User: The target is a DUF7673 domain-containing protein from Pseudomonas, possibly just one domain of it: MNIPTHQQLIIAAFLELEEVAYTHSNQGRRAREFLLSFHDNRKVDIFGFVSLDEKLQRCVMLLIESHINSPHCISLIFKSRLIELSNFEDM

The starting binder is a nanobody: QLQLQESGPGLVKPSETLSLTCTVSGGSIRSLKSAWGWIRQPPGKGLEWIGHIFYDGLTFYNPSLENRVTISVDTSKNQFSLKLSSVTAADTAVYYCARLDYSYLTVSLGDVRGQGTLVTVSS

Here is the predicted structure of the unmutated complex.
């Protein structure tokens, strides 16, 4: 596979943030809060995006764009992963 | 060390279903960023991606095959499988299972794949 499709780019962006979201770092918390906003009715602190490294910031922008173009796509595609991440947060 | 091994029949009759299983050992199929895929190489041709699946069931297929292909994962057995229906002689190939790695802006075939198994479609 040489050039990913738009859907594959969205998948890769989610997975990149998800990996970091399972850490107990400041970036982990910010990534986790952002991803879980697709799962529940939480507000996202816009200043949290400034603290992410550049790669993660671009992942956030891709997912926001995807959500605007197709609301619910992320929450449906990644439903099981978001539930699992929500369980991690509660620990 | 992570290893992948294909298993299944080497001979399939035309119009029937090709069925293969890949067993993952030396590591877990539960990986956040890796997918588990099938590729094939027809005689004298290049590699063709068939499809891949994540541990949670999220699946992608080559559009040219997607109406005939099903990929499944069984995390309890650390295995994933391929079914390709309505086969013809054009489906004769060496079939490999492989780990595909997703990273920022790329999806690449990782360095881990099985040794391959020849499946011949013949009367």
């Amino acid at each position: 596979m040489n050039i990913p499709t738009h859907q594959q780019l969205i998948i890769a962006a989610f997975l990149e943030l998800e990996e970091v979201a399972y850490t107990h770092s400041n970036q982990g918390r910010r990534a986790r809060e952002f991803l879980l906003s697709f799962h529940d009715n939480r507000k996202v602190d816009i200043f949290g995006f400034v603290s992410l490294d550049e790669k993660l910031q671009r992942c956030v922008m891709l997912l926001i764009e995807s959500h605007i173009n197709s609301p619910h796509c992320i929450s449906l595609i990644f439903k099981s992963r978001l539930i699992e991440l929500s369980n991690f947060e509660d620990m | 060390q992570l290893q992948l091994q294909e298993s299944g029949p080497g001979l399939v009759k035309p119009s029937e279903t090709l069925s293969l299983t890949c067993t993952v050992s030396g590591g877990s199929i539960r990986s956040l960023k890796s997918a588990w895929g099938w590729i094939r190489q027809p005689p004298g041709k290049g590699l063709e991606w068939i499809g891949h699946i994540f541990y949670d069931g999220l699946t992608f297929y080559n559009p040219s095959l997607e109406n005939r292909v099903t990929i499944s994962v069984d995390t309890s057995k650390n295995q994933f499988s391929l079914k390709l229906s309505s086969v013809t002689a054009a489906d004769t190939a060496v079939y490999y299972c492989a780990r595909l790695d997703y990273s920022y802006l790329t999806v690449s075939l990782g360095d881990v794949r099985g040794q391959g198994t020849l499946v011949t479609v013949s009367s």

How does it sit on the target?

Expert: All structures and changes in binding here come from computation, not measurement. Residues are numbered sequentially along each chain, not by an antibody scheme.

The nanobody lies across a mostly helical surface. Its Phe54, Leu58 and Phe60 in CDR2 and Tyr102 in CDR3 gather around a hydrophobic patch formed by target Ile11 and Leu15. Salt bridges flank it: binder Lys33 to target Glu16 and Glu19, binder Arg30 to target Glu84, and binder Asp56 to target Arg81. Binder Tyr104 reaches target Lys55, Arg58 and Cys59. This design is the first reference, and any variant that beats the reference replaces it.

User: What happens with binder mutations Leu32 to His and Tyr55 to Asn?

Expert: The variant comes out behind in the prediction. In CDR1, Leu32 rests against target Tyr22 and makes a backbone hydrogen bond to target Arg81, while Tyr55 in CDR2 hydrogen-bonds to target Glu84. The variant cannot be placed reliably, so its contacts are unknown, and neither mutation can be blamed alone.

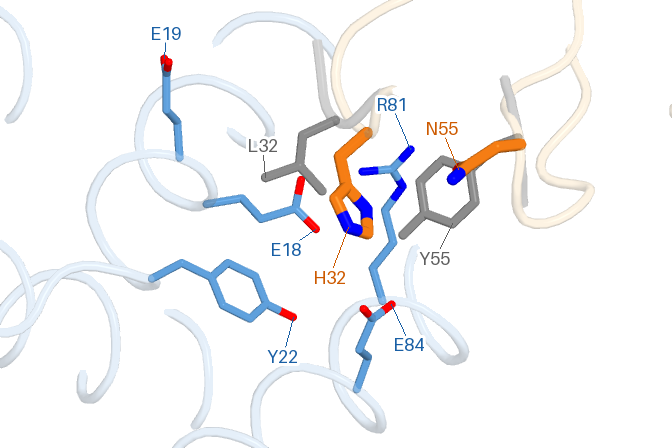
Leu32 to His and Tyr55 to Asn, with old side chains gray, new ones orange, and target residues, including Tyr22, Arg81 and Glu84, blue. In every panel, a dashed line is a polar contact in that particular model; the text follows the consensus of the predictions, so the two can differ.

User: What about Ser103 to His with Leu105 to Gln, in CDR3?

Expert: The pair is predicted to be helpful, and this variant becomes the reference. Ser103 grazes target Ala12 and Glu16, and histidine only Ala12. Leu105 leans on target Leu9, whereas glutamine just brushes that area. These light contacts do not explain the gain.

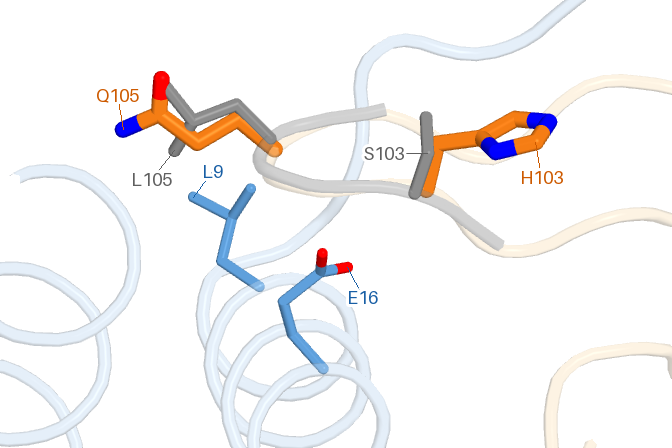
Ser103 to His and Leu105 to Gln near target Leu9 and Glu16.

User: And Lys33 to Val, in CDR1?

Expert: The modelled interaction gets much weaker. Lysine lies along target Leu15 and Glu19 and pairs its charge with Glu16 and Glu19. No dependable pose emerges with valine, but a short, neutral side chain cannot form those salt bridges, which probably accounts for the loss.

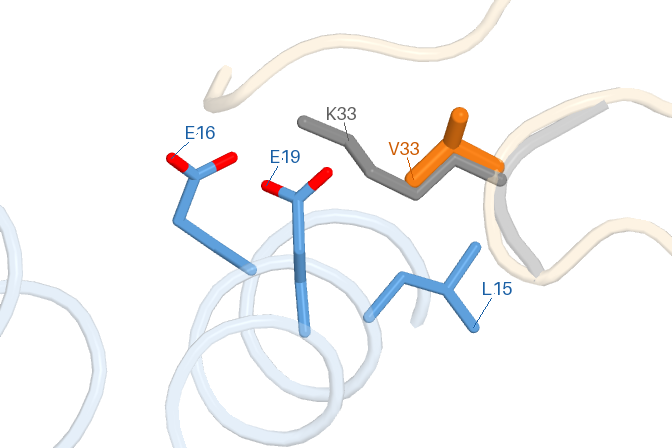
Lys33 to Val, laid onto the reference pose, with target Leu15, Glu16 and Glu19.

User: Lys33 to Met together with Tyr104 to Trp?

Expert: That is computed to be unfavorable, and the binder sits differently. Met33 meets target Leu62 instead of the glutamates, and Trp104 trades the tyrosine's site for target His6, Ser66, Asn69 and Ser70. The lost charge, the larger ring or both could drive the shift.

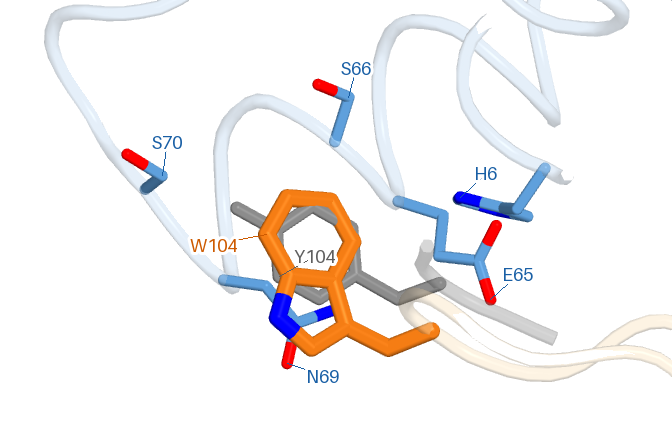
Tyr104 to Trp, with the old binder laid onto the new pose, near target His6, Ser66, Asn69 and Ser70.

User: How does Tyr104 to Lys fare?

Expert: It is predicted to be very harmful. The tyrosine nestles against target Lys55, Arg58 and Cys59 and hydrogen-bonds to Arg58. The variant's placement is uncertain, but it gives up the ring and would plausibly bring a positive charge next to two others.

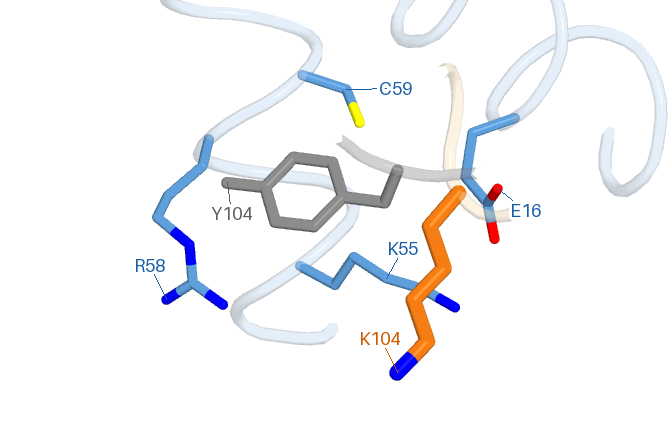
Tyr104 to Lys, laid onto the reference pose, with target Glu16, Lys55, Arg58 and Cys59.

User: What about Arg30 to His plus Tyr102 to Phe?

Expert: This variant falls far behind in the prediction. Arg30 in CDR1 pairs with target Glu84, and Tyr102 covers target Gln8, Ile11, Ala12 and Leu15. Shorter, mostly neutral histidine may lose the salt bridge, and phenylalanine lacks the hydroxyl. With two mutations and no trustworthy pose, the cause stays open.

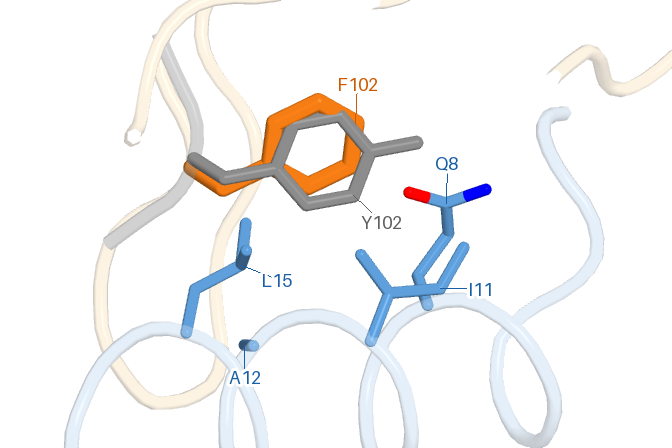
Tyr102 to Phe beside target Gln8, Ile11, Ala12 and Leu15.

User: And Lys33 to Arg?

Expert: It is predicted to be harmless but no better, so lysine stays. Arginine keeps the salt bridges to target Glu16 and Glu19, though the lysine's nonpolar contacts go, as does the hydrogen bond from binder Tyr104 to target Arg58. Positive charge seems to be the main requirement at position 33.

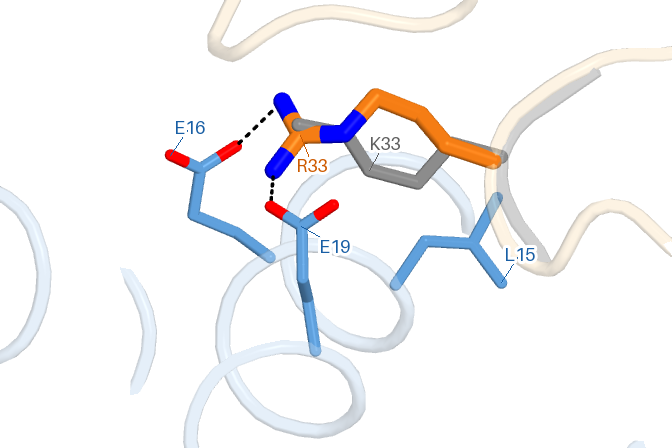
Lys33 to Arg beside target Leu15, Glu16 and Glu19.

User: Leu32 to Trp with Gln105 to Ile?

Expert: Together they are computed to be strongly unfavorable. Leu32 fits against target Tyr22, while Gln105 only skims target Pro4, Leu9 and Ala12. Tryptophan may be too bulky for the leucine's place, but the variant has no reliable pose, and isoleucine could contribute too.

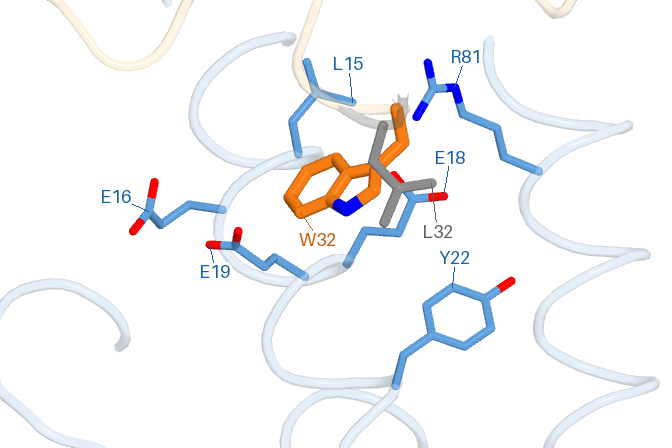
Leu32 to Trp, laid onto the reference pose, near target Glu18, Glu19, Tyr22 and Arg81.

User: What does Tyr104 to Arg do?

Expert: The modelled interaction becomes far weaker, with no clear placement. Arginine has a flat end and can hydrogen-bond, but its charge probably suits the tyrosine's site beside target Lys55 and Arg58 as poorly as lysine's does.

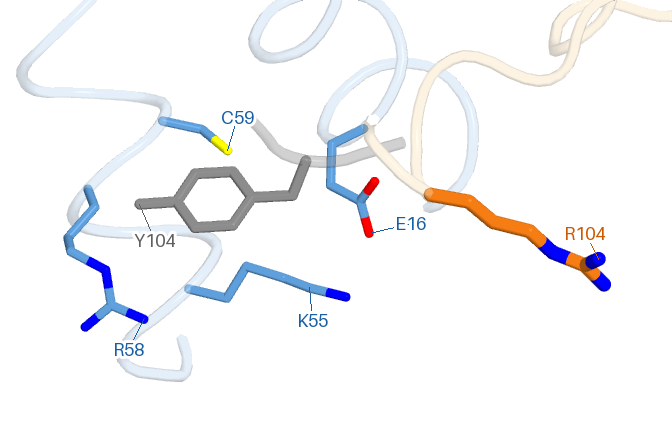
Tyr104 to Arg, laid onto the reference pose, with target Glu16, Lys55, Arg58 and Cys59.

User: And Tyr104 to Asp?

Expert: This too is predicted to be very harmful, and its pose is unresolved. A negative charge might seem a match for target Lys55 and Arg58, so repulsion from them cannot be the whole story. Lysine, arginine and aspartate all lack the aromatic ring, the likelier common cause.

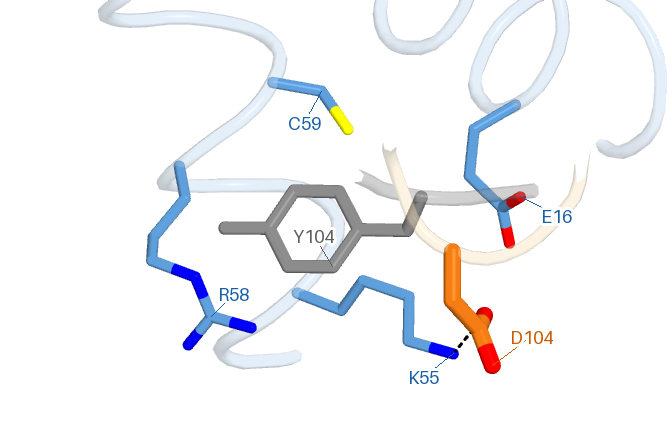
Tyr104 to Asp beside target Glu16, Lys55, Arg58 and Cys59.

User: What about Gly110 to Ser, in CDR3?

Expert: It comes out ahead in the prediction and joins the reference. Neither residue makes lasting contact with the target, and binder Tyr104 loses its hydrogen bond to target Arg58, so contacts do not explain the gain. Serine is less flexible than glycine and might steady the loop.

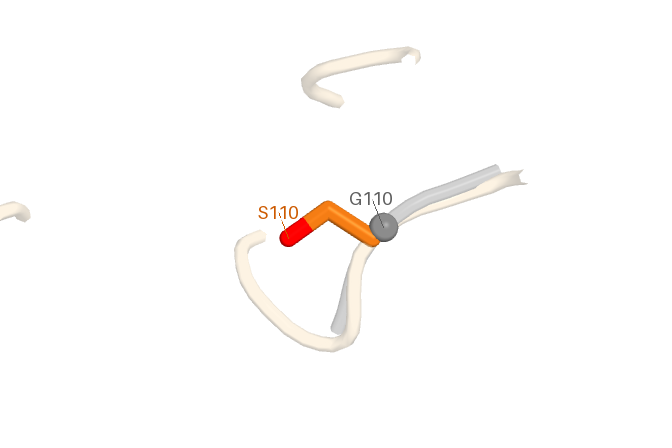
Gly110 to Ser, with no target residue close enough to draw.

User: Lys33 to Arg combined with Gln105 to Leu?

Expert: The modelled interaction gets weaker. Arg33 keeps the salt bridges to the target glutamates. Gln105 rests on target Leu9 in this reference, and leucine extends that contact to target Ala13 and Leu62, while binder Leu58 gains target Phe78. More contact thus brings no benefit. Since Arg33 alone is neutral in an earlier reference, suspicion falls on Leu105, though it is not isolated.

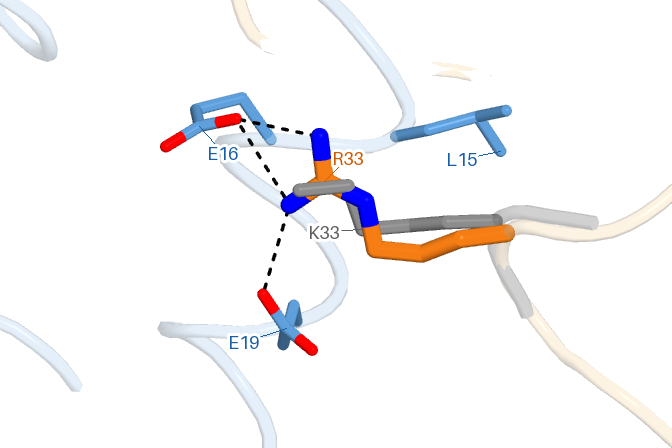
Lys33 to Arg near target Leu15, Glu16 and Glu19.

User: How about Phe60 to Leu, in CDR2?

Expert: It is computed to be strongly favorable and is carried forward. Phenylalanine touches target Gln7 and Ile11. Leucine keeps Ile11 and exchanges Gln7 for Gln8, which binder Val107 now reaches too. The smaller, still hydrophobic side chain may let the binder settle more snugly on this helix.

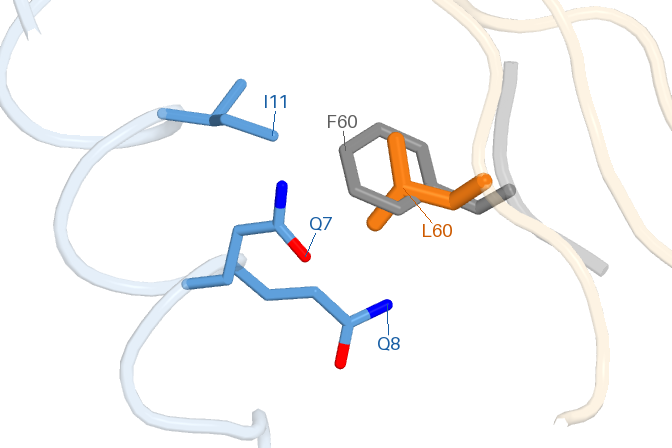
Phe60 to Leu beside target Gln7, Gln8 and Ile11.

User: Lys33 to Leu with Phe54 to Tyr?

Expert: The prediction puts this variant far behind, without a credible pose. Leucine cannot replace the lysine's salt bridges to target Glu16 and Glu19, and tyrosine adds a polar hydroxyl where Phe54 covers target Ile11 and Leu15. Either could be costly.

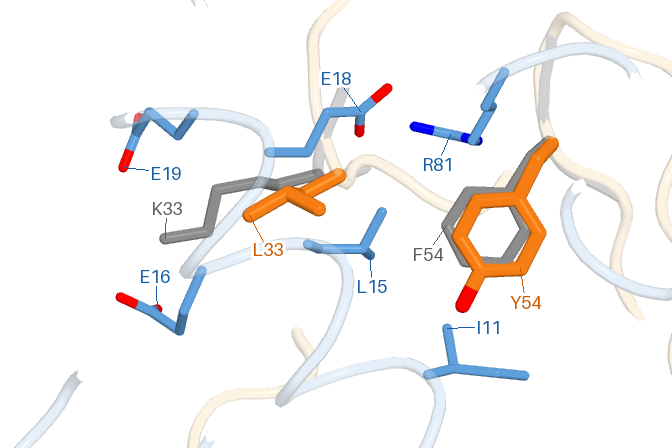
Lys33 to Leu and Phe54 to Tyr, laid onto the reference pose, near target Ile11, Leu15, Glu16 and Glu19.

User: What does Tyr104 to Arg do in the current reference?

Expert: Again it is predicted to be very harmful. Here tyrosine lies against target Glu16, Lys55, Arg58 and Cys59, with a backbone hydrogen bond to Glu16. Arginine keeps only a glancing touch on Glu16, consistent with the site needing a ring.

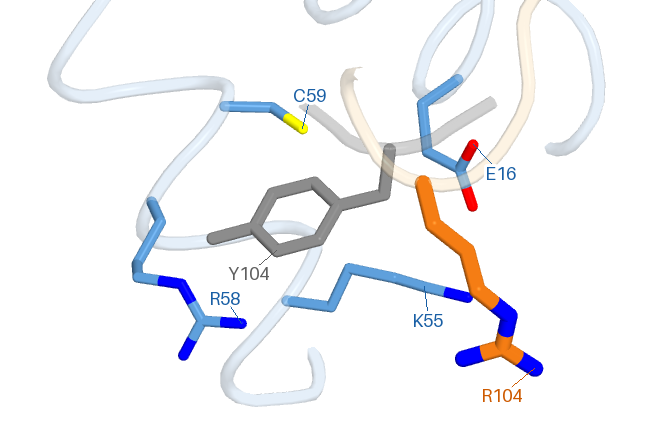
Tyr104 to Arg beside target Glu16, Lys55, Arg58 and Cys59.

User: And Tyr104 to Phe?

Expert: It comes out about level in the prediction, so tyrosine stays. Phenylalanine keeps the same neighbors and the backbone hydrogen bond, and binder Asp56 gains a hydrogen bond to target Ser80. The ring appears to matter and the hydroxyl to be dispensable.

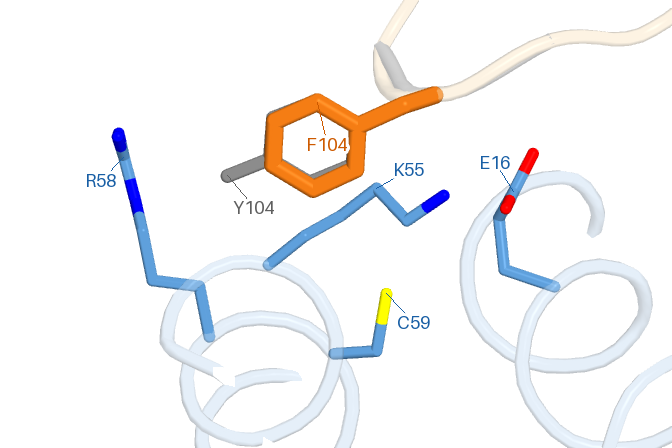
Tyr104 to Phe beside target Glu16, Lys55, Arg58 and Cys59.

User: What about Gln105 to Trp?

Expert: The modelled interaction gets much weaker. Glutamine only brushes target Pro4, Leu9 and Ala12, whereas tryptophan presses on target Leu9, Arg58, Cys59 and Leu62 and makes a backbone hydrogen bond to Gln8. Binder framework residue Trp49 gains target Ile3 and Pro4, but binder Tyr102 and Tyr104 lose their close fit against target Gln8 and Glu16, respectively. The large ring may disturb its CDR3 neighbors.

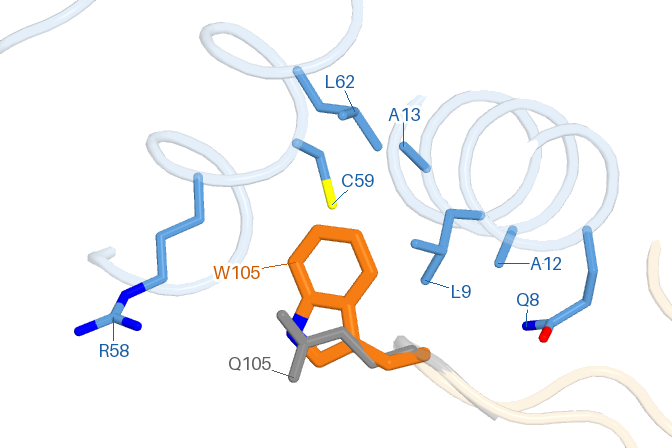
Gln105 to Trp among target Gln8, Leu9, Arg58, Cys59 and Leu62.

User: Which design is best overall?

Expert: The one carrying Phe60 to Leu, Ser103 to His, Leu105 to Gln and Gly110 to Ser. It comes out far ahead of the start in the prediction, with a confidently modelled interface.

Its sequence is: QLQLQESGPGLVKPSETLSLTCTVSGGSIRSLKSAWGWIRQPPGKGLEWIGHIFYDGLTLYNPSLENRVTISVDTSKNQFSLKLSSVTAADTAVYYCARLDYHYQTVSLSDVRGQGTLVTVSS

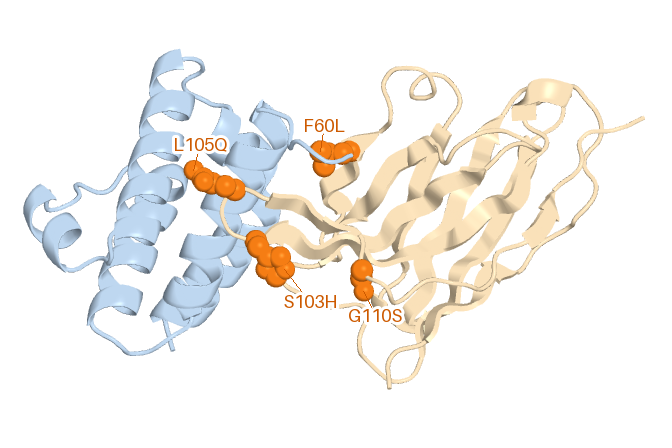
The whole final complex, with the target pale blue, the binder pale orange and side chains that differ from the start as orange spheres.

User: What does this target want from a binder?

Expert: The predictions favor hydrophobic cover around target Ile11 and Leu15, supplied by binder Phe54, Leu58, Leu60 and Tyr102, with leucine much preferred to phenylalanine at 60. They favor lysine or arginine at binder position 33, facing target Glu16 and Glu19, and tyrosine or phenylalanine at 104, against target Lys55, Arg58 and Cys59. Binder Arg30, Leu32, Tyr55 and Asp56 hold the edge at target Tyr22, Arg81 and Glu84, although no variant tests them singly. Away from the interface, serine is preferred to glycine at binder position 110.

The predictions argue against removing the binder's charge at 33, putting a charged residue at 104, or placing a large hydrophobic side chain at 105, where the best design has a lightly touching glutamine. Added contacts alone do not make the modelled interaction stronger.